Nanobody mutations against a heavy-metal-associated domain protein

The target is a heavy-metal-associated domain-containing protein from Eubacteriales, possibly a single domain of it.

Target sequence: MRVFMSKQYLLEGLCCEKCAAKIEKGINQLGGVQKAAVDPETTILSIDFKPDATADSLFEEIKKIVETNDPDVVIKNGVA

Starting nanobody: QVKLQESGGGLVQPGGSLRLSCASSVPVSTIDRNGWYRQAPGKQRELVAGIYSGGSTVYADSVKGRFTISRDDAKNTVFLQMNSLTTEDTAVYYCNALKFEYELFVPYWGQGTQVTVSS

Modelled complex:
Amino acid sequence: MRVFMSKQYLLEGLCCEKCAAKIEKGINQLGGVQKAAVDPETTILSIDFKPDATADSLFEEIKKIVETNDPDVVIKNGVA
Amino acid sequence: QVKLQESGGGLVQPGGSLRLSCASSVPVSTIDRNGWYRQAPGKQRELVAGIYSGGSTVYADSVKGRFTISRDDAKNTVFLQMNSLTTEDTAVYYCNALKFEYELFVPYWGQGTQVTVSS
């Protein structure tokens, strides 16, 4: 039985490691998140959610953390 | 799957320019991010420049103002214009694509092209 659900996002326009670290730290503090990582080179945000949480239910909080720490970044699920 | 082929590398004197090309086997409009990376001997590979499908670009601090990344959708090609080259820019340059497939951003890499800046 799977323990958590995972999802990736692309952080379009993310340009600094400090911003990446702040976003990662903020998302890791969210209730419902088991683990989050931002790769500063690829700008991929990877999130493992706790079993009783979903990506959809937390998306607006995740987006707010991203935008607060780097307002020029657009969080994306992927092209078509 | 995405196949990437770099070209345009070579030997150039300090202060010179080169234009690298990366041909894609799929429309570049279906790629979420293209990037140019470089790896000098004994160093870790580092991002040089990236261009997102939305048009945003990012550059390493060491190349800002000297290098320009661009995409040409009609040619399915990504370019890196490299000006004011120094010996510090000597490296193998790799083209990269991130494409969203089956819920993941899958990376694809070219085989690299050598850039040597030497007098």

The site combines strand residues of the target (Ser6 to Glu12, Ile44 and Lys76) with loop residues (Gly13, Glu41, Thr42 and Asn77 to Ala80). All structures and binding changes here are computed predictions, not measurements. Numbering runs sequentially along each chain rather than by an antibody scheme. Residues belong to the nanobody unless marked as the target's.

1. Asp32 in CDR1 touches target Gly78 and Val79, Val58 in CDR2 touches target Gly13 and Cys15, and Phe100 in CDR3 rests on target Gly78. Would Asp32Glu + Val58Tyr + Phe100Asn be preferred over the starting design? No, the starting design is predicted to bind far better. The mutant has no reliable modelled position on the target, and the loss cannot be assigned to any one mutation.

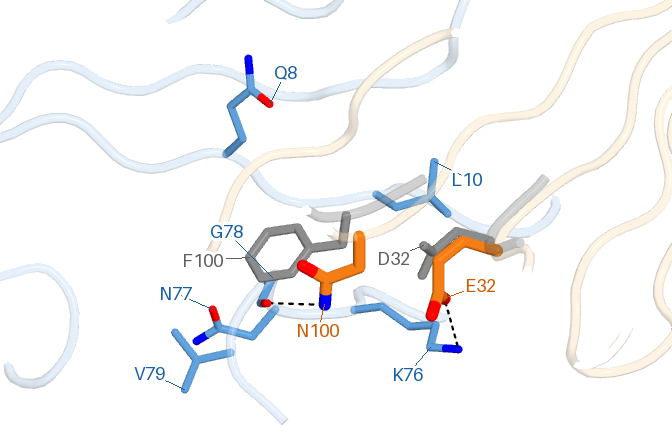
Asp32Glu and Phe100Asn near target Lys76 to Val79, with old side chains gray, new ones orange and target residues blue. Only one of the repeated predictions is pictured each time, with dashes for its possible hydrogen bonds; only those that persist from model to model count as bonds in the text.

2. Gly54 in CDR2 only grazes target Glu12. Does Gly54Asp bind less or more avidly than the starting design? Far less avidly, by prediction, and without a dependable binding arrangement. A carboxylate here may be repelled by target Glu12, or the loop may need glycine's flexibility.

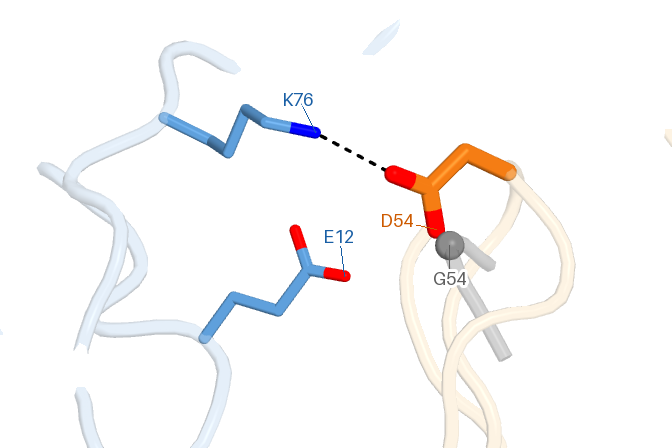
Gly54Asp with target Glu12 and Lys76.

3. Glu103 in CDR3 forms a salt bridge with target Lys7. Is Glu103Gln an upgrade or a downgrade? A predicted downgrade. Gln103 instead meets target Asp39 and makes a backbone hydrogen bond to target Ser46, while framework Tyr37 stops packing against target Glu41. The changed partners suggest that the negative charge helps hold the nanobody in position.

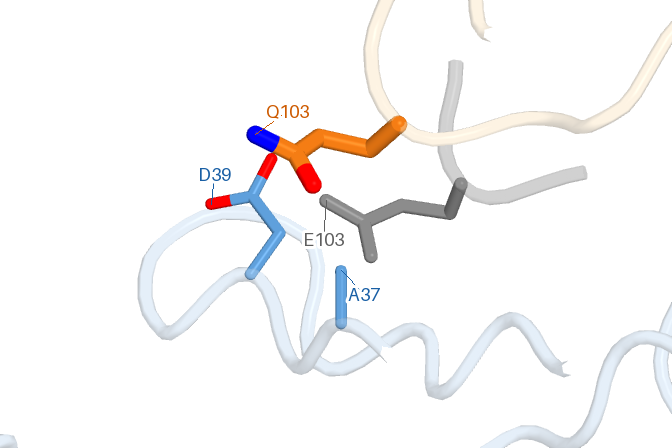
Glu103Gln near target Ala37 and Asp39, with the old binder laid onto the new pose.

4. In CDR1, Ser29 brushes target Val79 and Arg33 hydrogen-bonds to the backbone of target Glu41 and Thr42. Phe105 in CDR3 lies against target Gln8, Tyr9, Leu10, Ile44 and Gly78. Would Ser29Thr + Arg33Tyr + Phe105Tyr be preferred? No, the starting design is expected to bind better. Thr29 makes no lasting contact, Tyr33 just reaches target Leu10, and Tyr105 keeps its neighbors except target Gly78. Asp32 also lets go of target Gly78 and Val79, so weaker CDR1 anchoring may contribute.

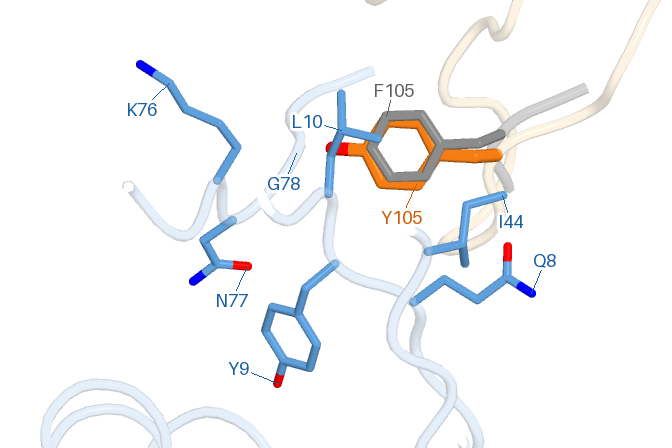
Phe105Tyr with target Gln8 to Leu10, Ile44 and Gly78.

5. In CDR3, Tyr102 has no consistent target contact and Leu104 rests against target Gln8. Does Tyr102Phe + Leu104Phe bind less or more avidly than the starting design? More avidly in the prediction, making it the best design so far. Phe102 still has no steady partner, and Phe104 still meets target Gln8. A flat ring may cover that glutamine better, but the contacts do not explain the gain or single out either mutation.

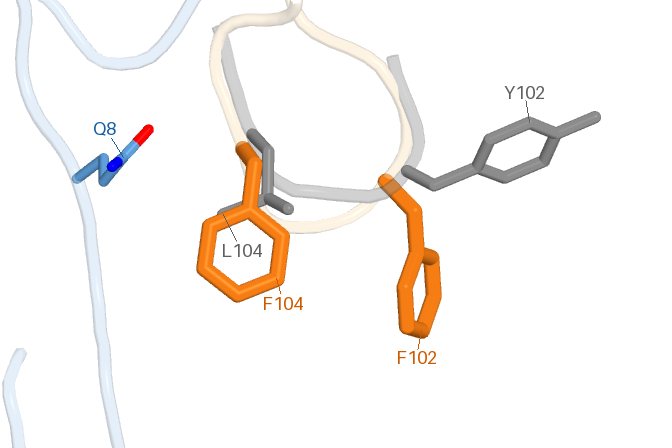
Leu104Phe and Tyr102Phe with target Gln8.

6. Tyr52 in CDR2 touches target Leu10, Glu12 and Gly13 and hydrogen-bonds to target Thr43. Phe104 and Phe105 both contact target Gln8, the latter with a backbone hydrogen bond. Is Tyr52Leu + Phe104Tyr + Phe105Pro an upgrade or a downgrade? A large predicted downgrade, with no credible complex. Proline lacks both an aromatic ring and a backbone NH, a plausible cause, though the other mutations may also hurt.

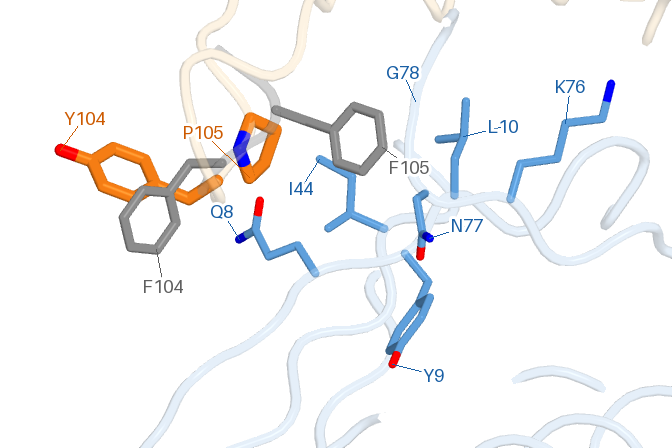
Phe105Pro and Phe104Tyr laid onto the earlier design's pose, near target Gln8 to Leu10 and Ile44.

7. Arg33 bonds to the backbone of target Glu41 and touches target Thr42, Ser53 in CDR2 hydrogen-bonds to target Glu12, and Leu98 in CDR3 meets target Ile44. Would Arg33Phe + Ser53Asp + Leu98Ile be preferred over the best design so far? Yes, it is predicted to bind better, and all three mutations are kept. Ile98 reaches target Thr42 and Ile44, while Phe33 only skims target Leu10 and Asp53 sits near the like charge of target Glu12. Target Glu41 gains a hydrogen bond from Tyr37 and a salt bridge with framework Arg45, and Tyr52 switches its hydrogen bond to the backbone of target Gly13. These gains may outweigh the repulsion and Asp32's lost bond to target Val79.

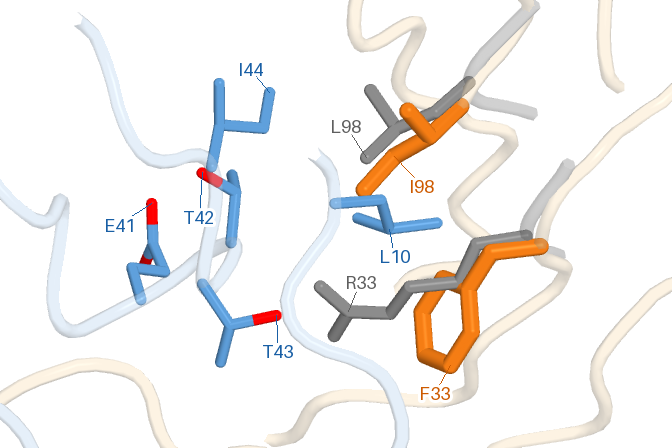
Leu98Ile and Arg33Phe with target Leu10 and Glu41 to Ile44.

8. Phe100 spans target Gly78, Val79 and Ala80, and Pro107 in CDR3 leans on target Thr42. Does Phe100Leu + Pro107Gln bind less or more avidly than the best design so far? Far less avidly, as modelled. Leu100 retains only target Gly78, and Gln107 stays on target Thr42. Despite new CDR2 hydrogen bonds, Phe105 loses target Asn77 and framework Trp109 loses target Glu41, suggesting that CDR3 sits less snugly.

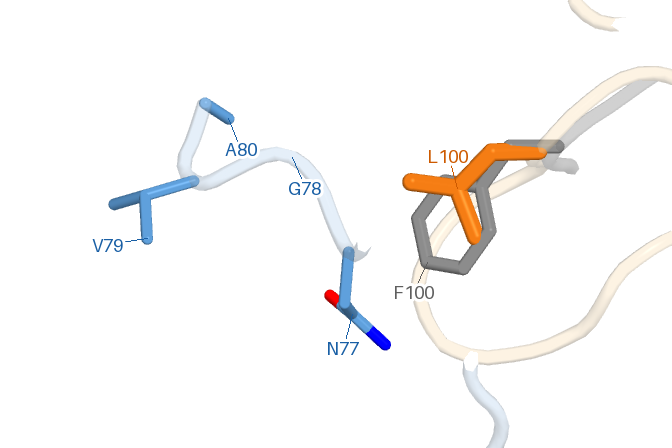
Phe100Leu with target Asn77 to Ala80.

9. With Phe100 again lying along target Gly78 to Ala80, is Phe100Leu alone an upgrade or a downgrade? A computed downgrade. Leu100 touches only target Gly78, probably giving up the ring's reach with no polar bond in return. The milder loss suggests that Pro107Gln adds its own cost in the previous mutant.

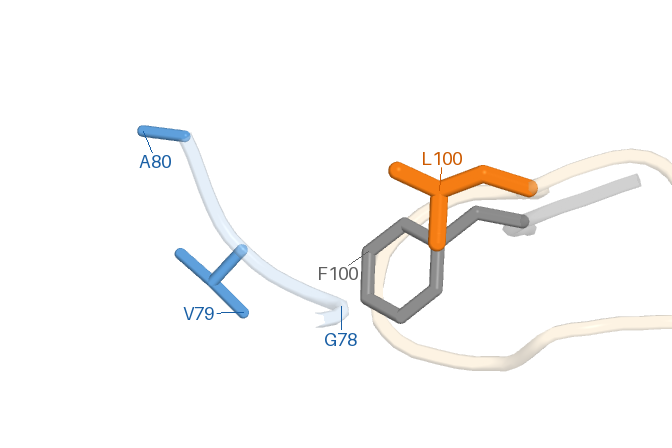
Phe100Leu with target Gly78, Val79 and Ala80.

10. Phe102 brushes target Ala80, Phe104 covers target Gln8, and Phe105 nestles among target Gln8 to Leu10, Ile44, Asn77 and Gly78. Would Phe102Arg + Phe104Pro + Phe105Val be preferred? No, the best design so far is predicted to bind far better. The mutant cannot be placed with confidence. Removing three rings and inserting a proline likely disturbs both packing and backbone shape.

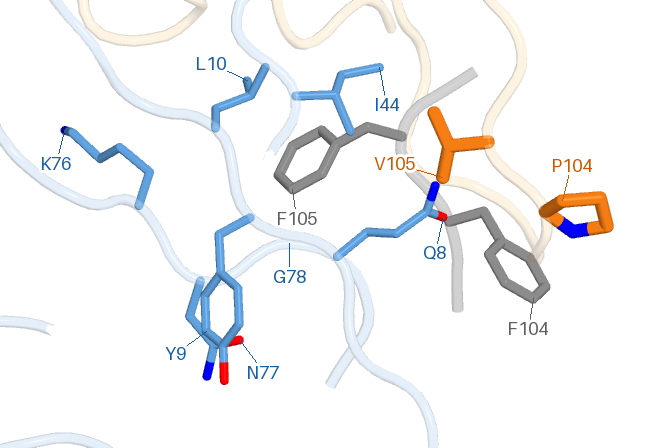
Phe105Val and Phe104Pro with target Gln8 to Leu10 and Ile44.

11. Ile98 contacts target Thr42 and Ile44, Phe102 lightly meets target Ala80, and Pro107 touches target Thr42. Does Ile98His + Phe102Trp + Pro107Gly bind less or more avidly? Far less avidly, by prediction, with no trustworthy pose. Polar histidine may suit target Ile44 poorly and glycine may loosen the loop, but these effects are not separated.

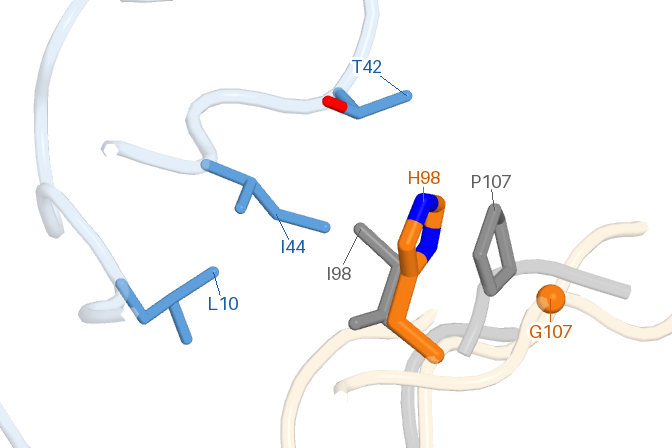
Ile98His and Pro107Gly with target Leu10, Thr42 and Ile44.

12. Pro107 sits against target Thr42. Is Pro107Leu an upgrade or a downgrade? A large downgrade in predicted binding. Leu107 makes only glancing contact with target Thr42 and Ile44, and Trp109 leaves target Glu41, as it does in the Gln107 mutant. Proline's compact, rigid ring probably sets the shape of this end of CDR3.

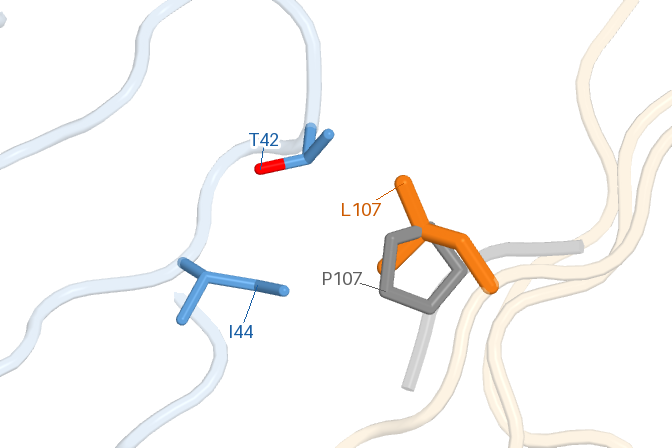
Pro107Leu with target Thr42 and Ile44.

13. Phe100 covers target Gly78 to Ala80. Would Phe100Asn alone be preferred over the best design so far? Yes, it is expected to bind better and is carried forward. Asn100 keeps target Gly78 and hydrogen-bonds to the backbone of target Val79. Glu103 regains its salt bridge with target Lys7 and pairs backbones with target Gln8. An amide can bond to exposed backbone as leucine's side chain cannot, which may explain their opposite results. The first mutant also contains Asn100, so its loss probably reflects the accompanying mutations or the different background.

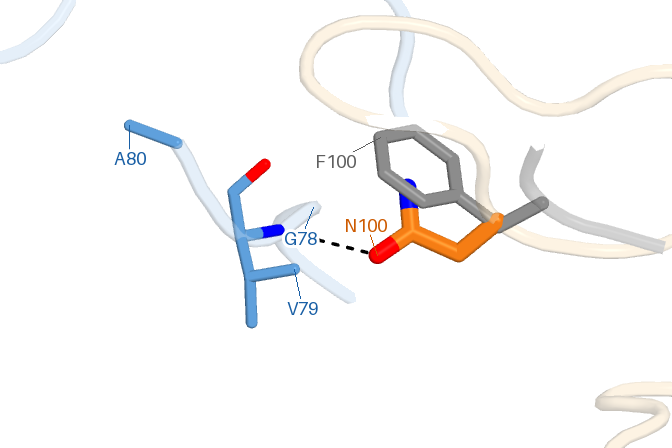
Phe100Asn with target Gly78, Val79 and Ala80.

14. Phe105 now touches target Gln8 to Leu10, Ile44 and Lys76 to Gly78. Does Phe105Thr bind less or more avidly than the best design so far? Far less avidly in the prediction, and no convincing complex forms. Small, polar threonine presumably cannot bridge the separate target segments that the ring contacts.

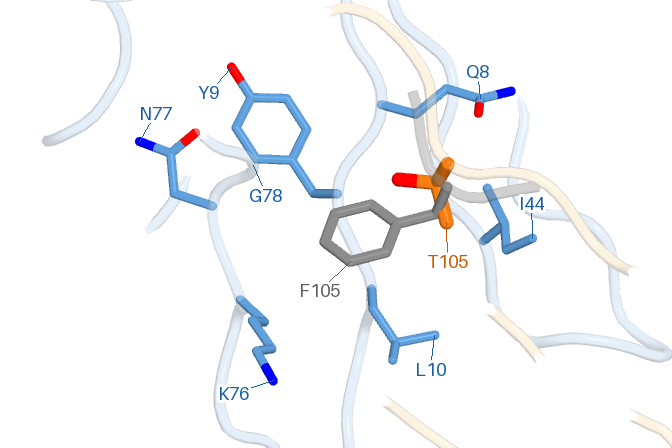
Phe105Thr laid onto the earlier design's pose, with target Gln8 to Leu10, Ile44 and Lys76 to Gly78.

15. Ile98 presses against target Ile44. Is Ile98Val an upgrade or a downgrade? A large predicted downgrade, leaving the pose uncertain. Valine is just one carbon smaller, so the fit may depend closely on reach, although the contacts alone do not explain so big an effect.

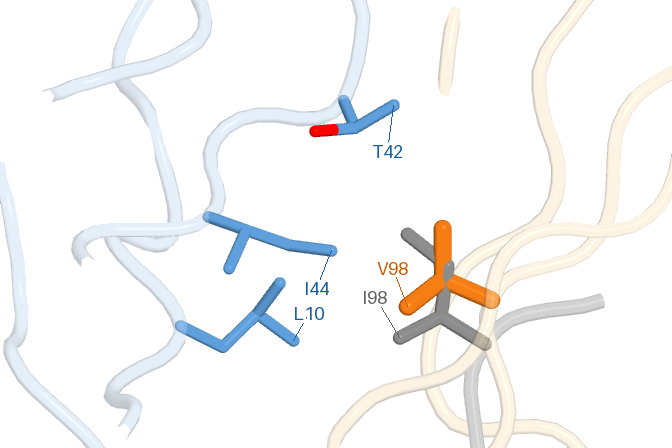
Ile98Val with target Leu10, Thr42 and Ile44.

16. Tyr52 touches target Glu12 and bonds to the backbone of target Gly13, Phe105 sits among target Gln8 to Leu10, Ile44 and Lys76 to Gly78, and Pro107 now meets target Ile44. Would Tyr52Gln + Phe105Leu + Pro107Asn be preferred? No, the best design so far has far better predicted binding. No reliable placement emerges. The single mutants at 105 and 107 make both positions suspects, while the share of Tyr52Gln is unknown.

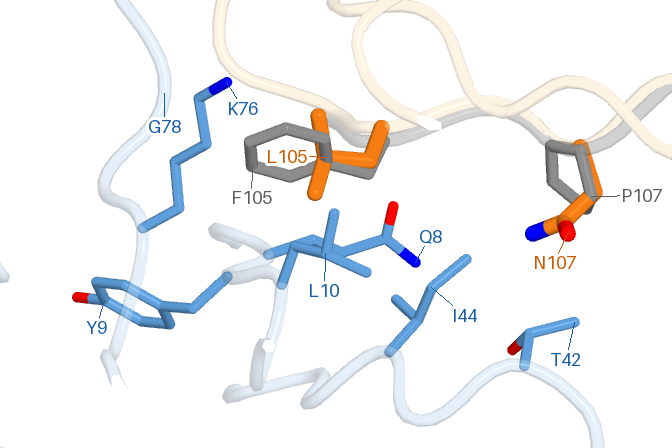
Phe105Leu and Pro107Asn laid onto the earlier design's pose, near target Gln8 to Leu10, Thr42 and Ile44.

17. Asp32 and Glu103 form salt bridges with target Lys76 and Lys7 respectively, and Phe105 links target Gln8 to Leu10 with target Ile44 and Lys76 to Gly78. Does Asp32Ile + Glu103Gly + Phe105Tyr bind less or more avidly? Far less avidly, as computed. Ile32 and Gly103 make only faint contacts, and Tyr105 trades target Lys76 to Gly78 for target Val79. Asp53 loses a salt bridge with target Lys76, and Asn100 releases target Gly78 and Val79. Lost charge pairing likely contributes, and tyrosine's hydroxyl may shift the ring.

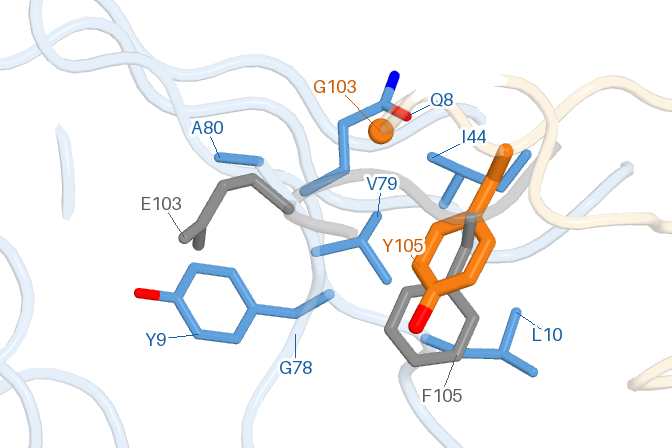
Phe105Tyr and Glu103Gly with target Gln8 to Leu10, Ile44 and Gly78 to Ala80.

The best design overall is mutant 13, which carries Arg33Phe + Ser53Asp + Leu98Ile + Phe100Asn + Tyr102Phe + Leu104Phe. It is predicted to bind far better than the starting design, with a confidently modelled interface.

Final sequence: QVKLQESGGGLVQPGGSLRLSCASSVPVSTIDFNGWYRQAPGKQRELVAGIYDGGSTVYADSVKGRFTISRDDAKNTVFLQMNSLTTEDTAVYYCNAIKNEFEFFVPYWGQGTQVTVSS

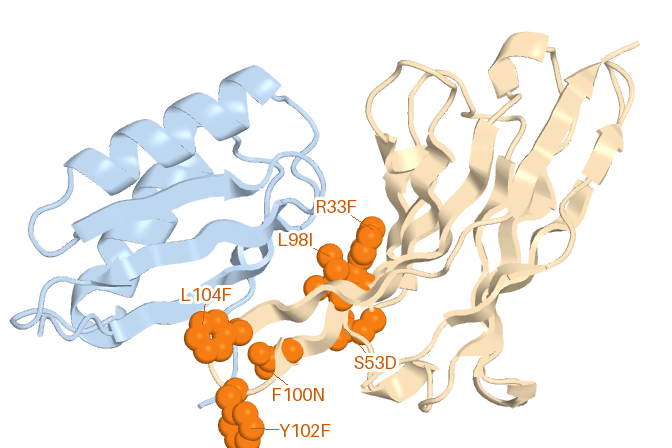
The whole final complex, with the target pale blue, the binder pale orange and side chains that differ from the start as orange spheres.

The predictions favor an interface centered on CDR3. Phenylalanine at 105 bridges target Gln8 to Leu10, Ile44 and Lys76 to Gly78. Isoleucine at 98 and proline at 107 supply nonpolar packing against target Ile44, and asparagine at 100 offers a hydrogen bond to the backbone of target Val79. Phenylalanine at 104 covers target Ser6 and Gln8, though its benefit is seen only together with Phe102.

Around this center, the predictions favor complementary charges: Glu103 for target Lys7, Asp32 and Asp53 for target Lys76, and Arg45 for target Glu41. Of these, only Glu103 is tested alone. Tyr37 and Trp109 also contact target Glu41, while Tyr52 holds target Glu12 and Gly13.

They disfavor neutralizing Glu103, placing aspartate at 54, shortening Ile98 to valine and using leucine at 100. Every mutant that replaces Phe105 or Pro107 is predicted to bind worse, even those that put the closely related tyrosine at 105.